Biochemist: The target is a tRNA-uridine aminocarboxypropyltransferase from Cellvibrionaceae, possibly just one domain of it: MTRPKCLKCNTPIARCFCDLVVATETDVEIIIWQHPSETGHAKGTVPLLTRCLTNSQLIIAEALNQADFEQRFGSTGRQLHLLFPEDDKKGANPLPLPSGKQLSLLVLDGTWRKARKLLYLNPWLTQLPRYPLINPPPSRYSIRKAEKPGQLSTLEATCAAIAQAEISTKNSQPILDAFESYLNRLSAPRTESSSDR

The starting design is a nanobody, numbered sequentially along its chain: QVQLQESGGGLVQPGGSLTLSCAASGYTDGFLYTGWFRQAPGKENEGVAAIDTDDGDTTYADSVKGRFTISRDNAKDTVYLRMNSLKPEDTAIYYCASLGEDPGGRRFNMYWGQGTQVTVSS

Co-folded model of the target and the binder:
């Protein structure tokens, strides 16, 4: 039995999120880098994120050298940072970080294992200034197993970074609300989708 | 503290073979990937081959698939690159590189060896 796909989001209809999308923009330049093996993954969060965050940009590539990356994204005059977990050797005192329109934020998508493969294949990424999350909320993504305790989905990490960089949840909270509605839909009692298990 | 030491480079004729080795010392428990990059004169550094230190999965650049084989000696913290059917365009400095996770599991670092020269010429 083939599962029909939504023409807008290219996900199975049973997992479609189009009616949950709340379009928003951020002052932060958001660039999401996804390994080709992650495209079309039924439980990935990037499709919902990019539909909600209308000024985000998506790279699908195994490798992209620094010069080619800068040719595509370097004309904005923003400070490029890699979204990266907080360094646990230092307390919660943040370094001065760019905010809002000063920030270009690169987000690596995928399982923890796939994100580290992107880092290895593109070592120039490890030399970028890091953008840590200060006191991020706990993950609510129960559908796709995390490889580490407390690991955020790409959508959750991106939203936390936007809120931090804007010092406001105005542009990120609608996306998180859409995400929670989506997770509730996927976990709902199985009156019509009992065969999905 | 982490050190990577390459060996096995040299001069070979086209069609020849070499095996590079990369011995790791220091804190290696956090290594996630180890492999090889190369830099030819006037070109940017490029990935050649890598091995996942957990499950042994391998990745190869398209230009070397079928000719190069990466392998790991689990007991010796040593990674090998067997290079067969060498071509002049394989001439480069070959660097061993490892992606490691610090003990807290929150940061990634790249560690690099000093490089070993491979020259393929008639």
């Amino acid at each position: 039995m083939t599962r029909p796909k939504c023409l807008k989001c290219n996900t199975p209809i049973a997992r479609c999120f189009c009616d949950l999308v709340v379009a928003t923009e951020t002052d932060v330049e958001i660039i999401i880098w996804q390994h080709p093996s992650e495209t079309g993954h039924a439980k990935g969060t990037v499709p919902l994120l990019t539909r909600c965050l209308t000024n985000s940009q998506l790279i699908i590539a195994e490798a992209l050298n620094q010069a080619d990356f800068e040719q595509r994204f370097g004309s904005t005059g923003r400070q490029l940072h890699l979204l990266f977990p907080e360094d646990d050797k230092k307390g919660a005192n943040p370094l001065p970080l760019p905010s809002g329109k000063q920030l270009s934020l690169l987000v690596l998508d995928g399982t923890w294992r796939k994100a580290r493969k992107l880092l290895y294949l593109n070592p120039w990424l490890t030399q970028l200034p890091r953008y840590p999350l200060i006191n991020p909320p706990p993950s609510r993504y129960s559908i796709r197993k995390a490889e580490k305790p407390g690991q955020l989905s790409t959508l959750e990490a991106t939203c936390a970074a936007i809120a931090q960089a804007e010092i406001s949840t105005k542009n990120s909270q609608p996306i998180l609300d859409a995400f929670e509605s989506y997770l509730n839909r996927l976990s709902a009692p199985r009156t019509e989708s009992s065969s999905d298990r | 503290q982490v050190q990577l030491q390459e060996s096995g480079g040299g001069l070979v004729q086209p069609g020849g073979s070499l095996t590079l080795s990369c011995a790791a010392s220091g804190y290696t428990d956090g290594f996630l990937y180890t492999g090889w990059f190369r830099q030819a004169p006037g070109k940017e550094n490029e990935g050649v081959a890598a091995i996942d230190t957990d499950d042994g999965d391998t990745t190869y650049a398209d230009s070397v698939k079928g000719r190069f084989t990466i392998s790991r000696d689990n007991a010796k913290d040593t990674v090998y690159l067997r290079m067969n059917s060498l071509k002049p365009e394989d001439t480069a400095i070959y660097y061993c590189a490892s992606l490691g996770e610090d003990p807290g599991g929150r940061r990634f670092n790249m560690y690099w060896g000093q490089g070993t020269q491979v020259t393929v010429s008639s």

How does it sit?

Structural biologist: Mainly against the helical stretch from the target's W112 to P123. The binder's CDR1 and CDR3 lie along R116 and Y120, CDR2 faces R113 and K117, and CDR3 also reaches the acidic D87 and D88. Every structure and outcome here is a computational prediction, untested by experiment.

Biochemist: The first round is D52→L + L99→I. What do those binder residues touch?

Structural biologist: D52 in CDR2 forms a salt bridge with the target's R113, and L99 in CDR3 rests on R116 and Y120. Predicted affinity falls sharply, and the model cannot place the binder reliably. Leucine cannot pair with arginine's charge, and isoleucine's early branch may fit poorly, so either could be responsible.

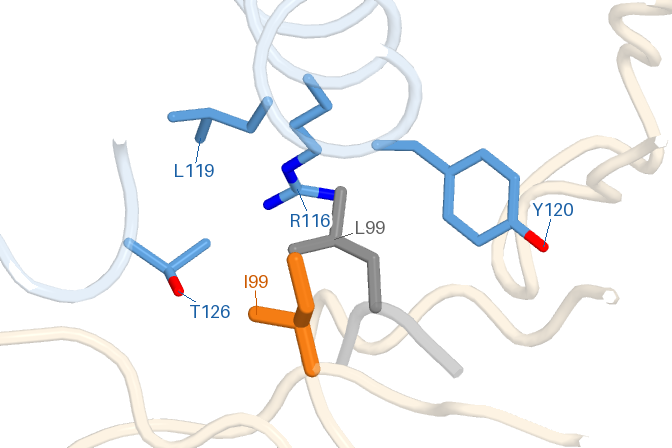
The binder's L99→I near the target's R116, L119 and Y120, with the old side chain gray, the new one orange and target residues blue. Only one of the repeated predictions is pictured each time, with dashes for its possible hydrogen bonds; the text follows the consensus of the predictions, so the two can differ.

Biochemist: What about G35→S + E101→Q?

Structural biologist: G35 in CDR1 hydrogen-bonds through its backbone to the target's Y120, while E101 in CDR3 touches the target's W112. The predicted effect is strongly negative, with no dependable pose. Even serine may crowd Y120, though the lost glutamate charge could also matter.

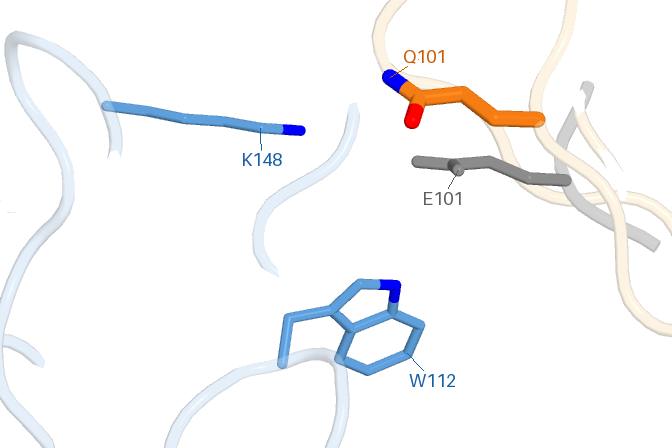
E101→Q beside the target's W112 and K148.

Biochemist: And L32→N + A50→R?

Structural biologist: L32 in CDR1 leans on the target's W112 and R116, and A50 in CDR2 on Y120. Predicted affinity falls steeply, leaving the binding mode uncertain. A long, positive arginine probably suits neither the space beside Y120 nor the nearby K117, but the asparagine may contribute.

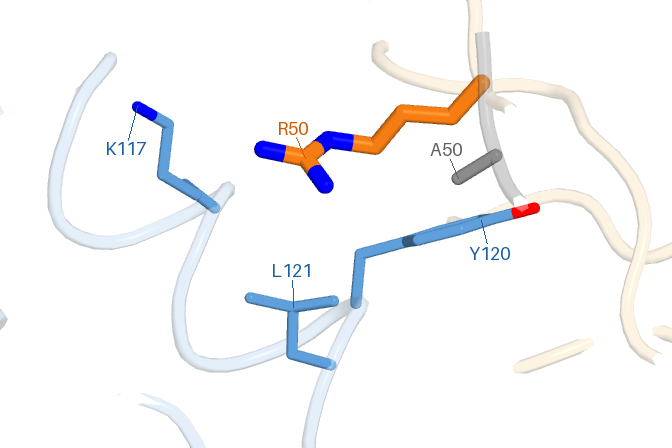
A50→R with the target's K117, Y120 and L121.

Biochemist: How does G35→F + D54→Q fare?

Structural biologist: G35 has that backbone bond to Y120, and D54 in CDR2 pairs with the target's R113. There is a large fall in predicted affinity, and no convincing complex emerges. The new ring plausibly collides with Y120, while glutamine gives up a salt bridge.

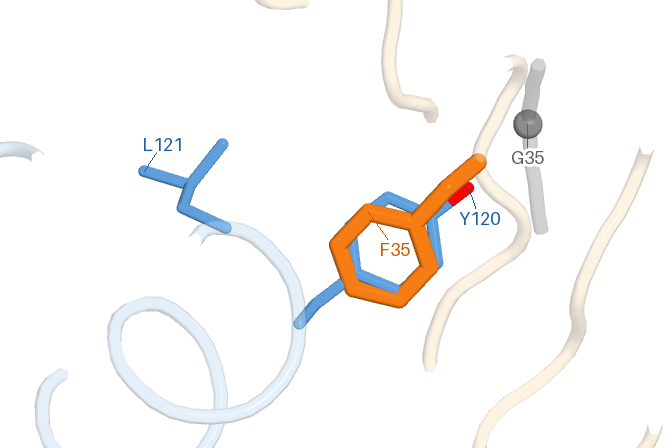
G35→F overlaid on the earlier pose, by the target's Y120 and L121.

Biochemist: Next is L99→M + R106→K, both in CDR3.

Structural biologist: L99 contacts the target's R116 and Y120, and R106 lies against D88. Predicted affinity rises, so this becomes the baseline. M99 keeps leucine's partners and adds L119, while K106 touches P85 and makes a backbone hydrogen bond to R130. The binder's framework E44 also meets N65. Flexible methionine may follow the helix surface better, though the mutations share the credit.

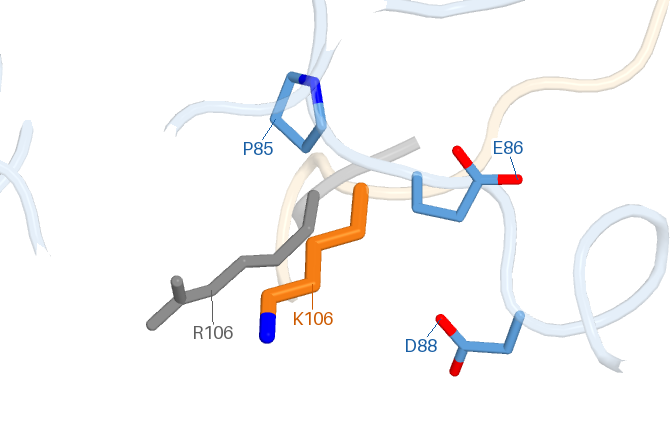
R106→K near the target's P85, E86 and D88.

Biochemist: On that baseline, what does L32→E + E101→M do?

Structural biologist: L32 touches the target's W112 and R116. So does E101, which in this baseline forms a salt bridge with R116. Predicted affinity is essentially unchanged, and the baseline stays. E32 makes salt bridges with R113 and R116, but M101 has no lasting contact. Moving the negative charge may simply trade one benefit for another.

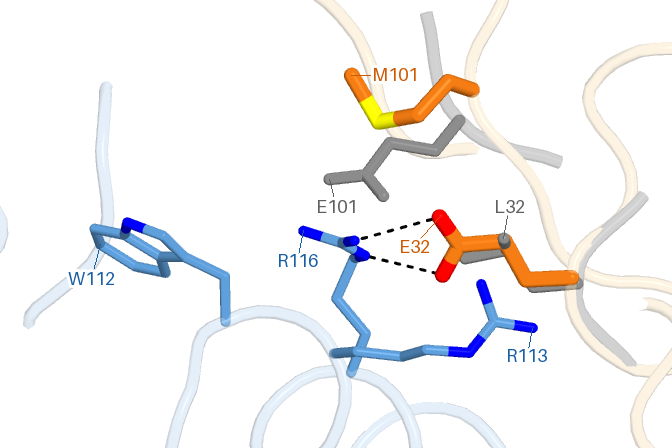
L32→E + E101→M around the target's W112, R113 and R116.

Biochemist: And R107→T + F108→I in CDR3?

Structural biologist: R107 pairs with the target's D87 but also sits close to the like-charged K89. F108 contacts F84, L119, T126 and R130. The predicted effect is positive, and both mutations join the baseline. T107 hydrogen-bonds to D87, I108 touches only F84, and the binder's L32 leaves the target's W112. Threonine plausibly keeps hold of D87 without repelling K89. The contacts don't explain any benefit from isoleucine.

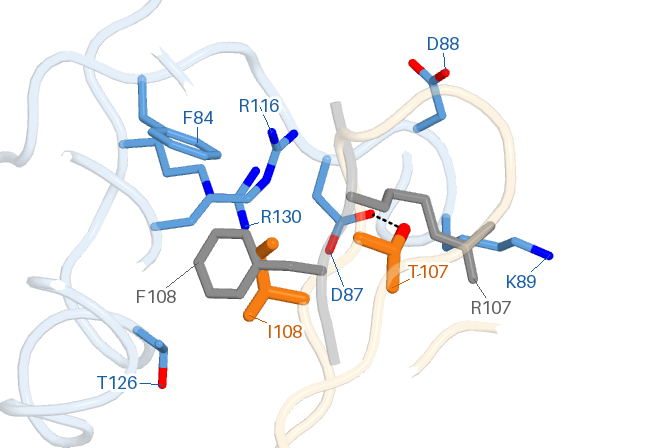
R107→T + F108→I with the target's F84, D87, K89 and neighbors.

Biochemist: What happens with M99→L + G105→R?

Structural biologist: M99 lies across the target's R116, L119 and Y120, and G105 in CDR3 bonds to R116 through its backbone. Predicted affinity falls. L99 keeps the same partners, but R105 trades the backbone bond for a salt bridge with D87. The binder's L32 and Y33 lose hydrogen bonds to R113, and its D57 releases K117. New salt bridges from CDR2 apparently don't compensate.

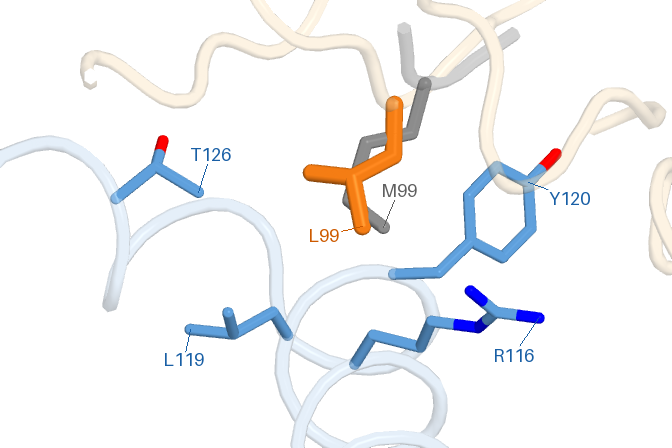
M99→L beside the target's R116, L119 and Y120.

Biochemist: And G105→R + N109→R?

Structural biologist: G105 holds the target's R116, whereas N109 in CDR3 has no consistent partner. Here the predicted effect is negative. R105 merely grazes K148, R109 sits near the positive K89, and CDR1 again loses its hydrogen bonds to R113. Repulsion may contribute, and the two rounds with R105 suggest that glycine suits this loop better.

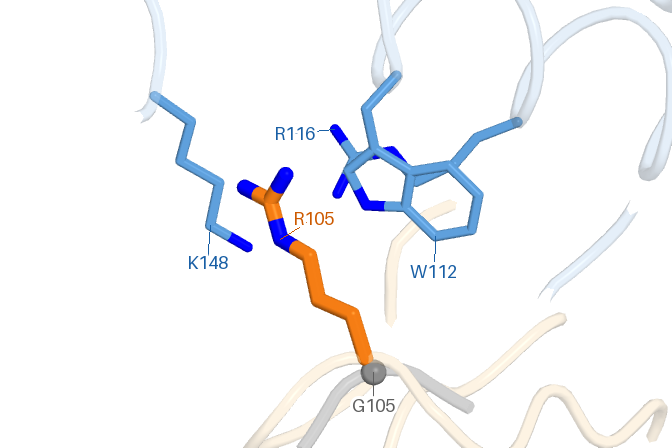
G105→R with the target's W112, R116 and K148.

Biochemist: What of T34→V + G35→L in CDR1?

Structural biologist: T34 only brushes the target's Y120, next to the backbone bond from G35. Predicted affinity falls heavily, and no trustworthy pose remains. Valine is about threonine's size, so leucine's added bulk is the likelier cause.

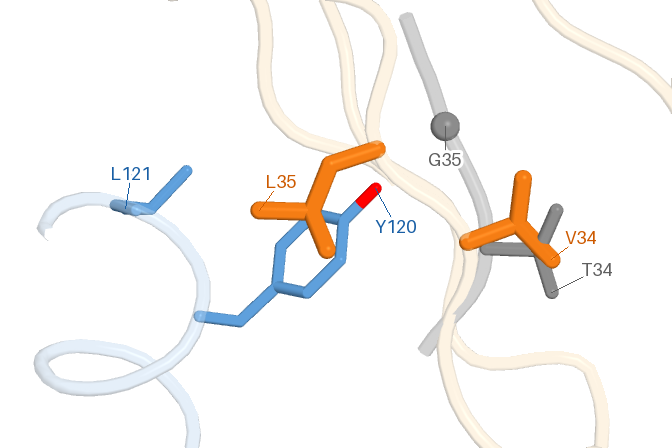
T34→V + G35→L overlaid on the earlier pose, near the target's Y120 and L121.

Biochemist: Then G35→Y + K106→M?

Structural biologist: G35 bonds to the target's Y120. In this baseline K106 has a salt bridge with D88 as well as its backbone bond to R130. The predicted effect is severely negative, and the binder's position is unresolved. Tyrosine probably lacks room, and methionine cannot pair with D88's charge.

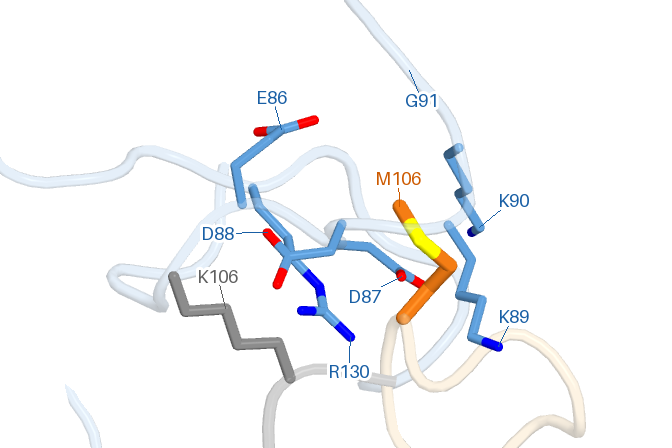
K106→M overlaid on the earlier pose, among the target's D87, D88, K89 and R130.

Biochemist: How about M99→L + K106→G?

Structural biologist: M99 covers the target's R116, L119 and Y120, while K106 holds D88 and R130. This pair brings a fall in predicted affinity. L99 retains those contacts, but G106 hardly reaches R130 and loses D88. The binder's E101 releases R116 and CDR1 loses its hydrogen bonds to R113, although CDR2 gains salt bridges. Losing the lysine may loosen CDR3.

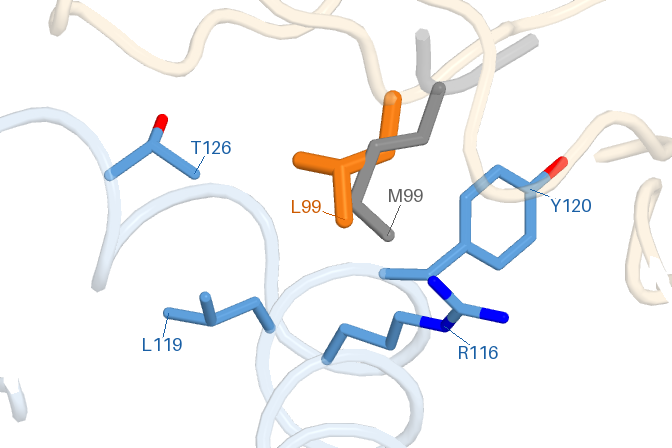
M99→L against the target's R116, L119, Y120 and T126.

Biochemist: What does L32→F + G35→K give?

Structural biologist: L32 now rests on the target's R113 and R116, with a backbone bond to R113, and G35 meets Y120. Predicted affinity falls a long way, without a credible docking arrangement. Crowding at position 35 would fit the earlier rounds, so this says little about phenylalanine at 32.

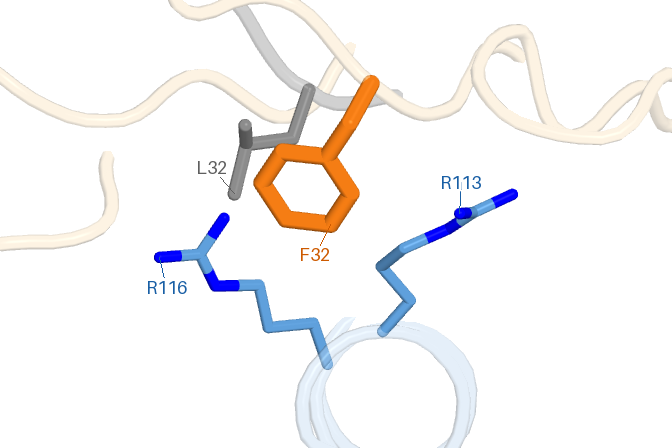
L32→F beside the target's R113 and R116.

Biochemist: And A97→S + M99→L?

Structural biologist: A97 in CDR3 bonds through its backbone to the target's Y120, and M99 spans R116, L119 and Y120. The predicted effect is about neutral, so the baseline stands. S97 adds a side-chain hydrogen bond to Y120, while L99 loses L119 and the binder's G105 lets go of R116. Serine may offset a cost from leucine, or both may matter little.

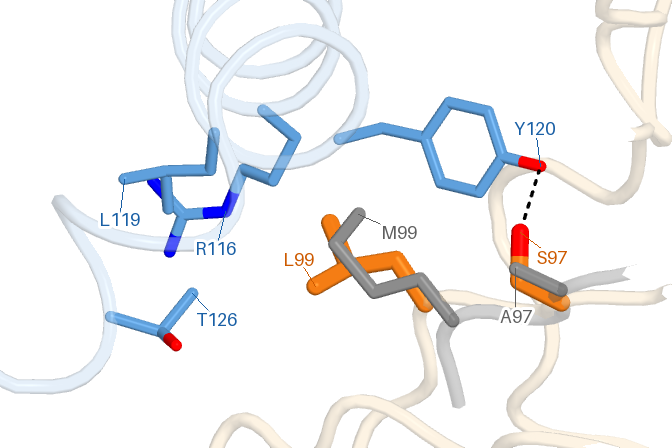
A97→S + M99→L near the target's R116, L119 and Y120.

Biochemist: What about Y33→K + A97→M?

Structural biologist: Y33 in CDR1 lies over the target's R116, K117 and Y120 and hydrogen-bonds to the backbone of R113. A97 bonds to Y120. Predicted affinity falls markedly, and the binder shifts. Both new residues touch Y120 and CDR3 gains contacts with P85 and E86, but the bonds from L32 to R113, G35 to Y120 and D57 to K117 disappear. Lysine likely makes a poor substitute for a ring on this positive surface, and methionine may crowd Y120.

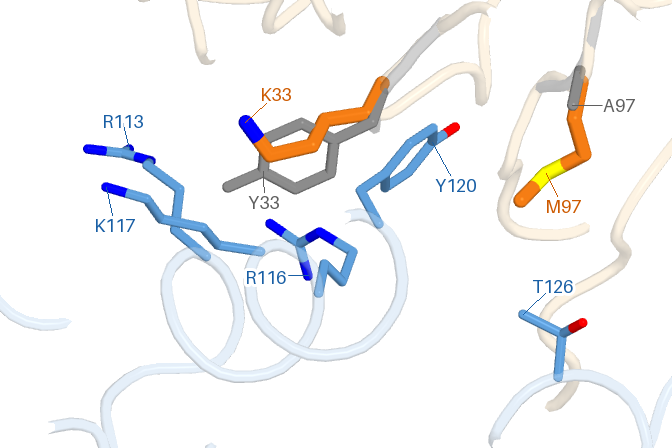
Y33→K + A97→M with the old binder overlaid on the new pose, near the target's R113, R116, K117 and Y120.

Biochemist: And G35→E + A50→R?

Structural biologist: Both original residues are tiny and meet the target's Y120, G35 by its backbone bond and A50 by direct contact. The predicted effect is very negative, and the model finds no reliable placement. Two long, charged side chains probably leave the tyrosine too little space.

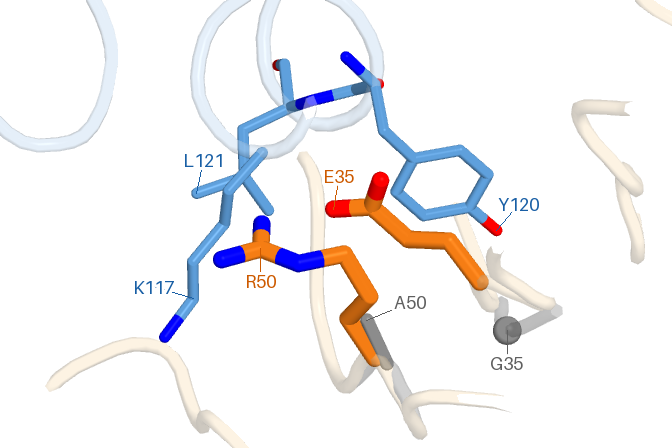
G35→E + A50→R overlaid on the earlier pose, by the target's K117, Y120 and L121.

Biochemist: Which design is best overall?

Structural biologist: The one carrying L99→M + R106→K + R107→T + F108→I. Its predicted affinity is far above the start's, though confidence in the interface is only moderate.

Its sequence is: QVQLQESGGGLVQPGGSLTLSCAASGYTDGFLYTGWFRQAPGKENEGVAAIDTDDGDTTYADSVKGRFTISRDNAKDTVYLRMNSLKPEDTAIYYCASMGEDPGGKTINMYWGQGTQVTVSS

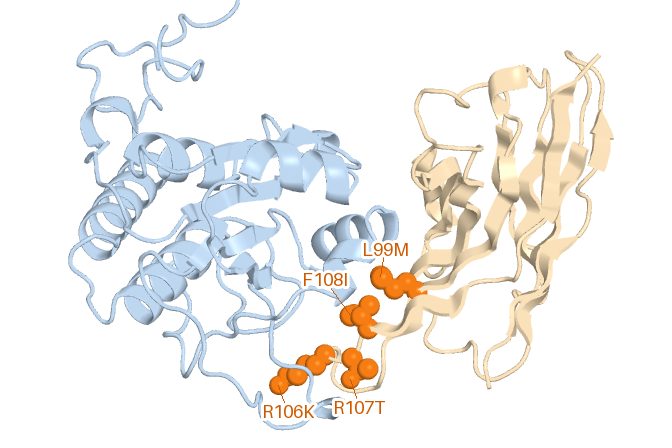
The whole final complex, with the target pale blue, the binder pale orange and the changed side chains as orange spheres.

Biochemist: So what does this target want from a binder?

Structural biologist: The predictions favor a close fit around the target's Y120, with small binder residues at 35, 50 and 97, tyrosine at 33 and methionine at 99. The binder's F37, M110 and framework W112 supply hydrophobic contact with P123. Acidic side chains at 52, 57 and 101 complement the target's R113, K117 and R116. Further along CDR3, the favored combination is glycine at 105 bonding to R116, lysine at 106 for D88, threonine at 107 for D87 and isoleucine at 108 against F84.

Above all, the predictions argue against replacing G35, and they also disfavor arginine at 50 or 105 and extra positive charge near the target's K89. Because every round pairs two mutations, these preferences for individual positions remain inferences.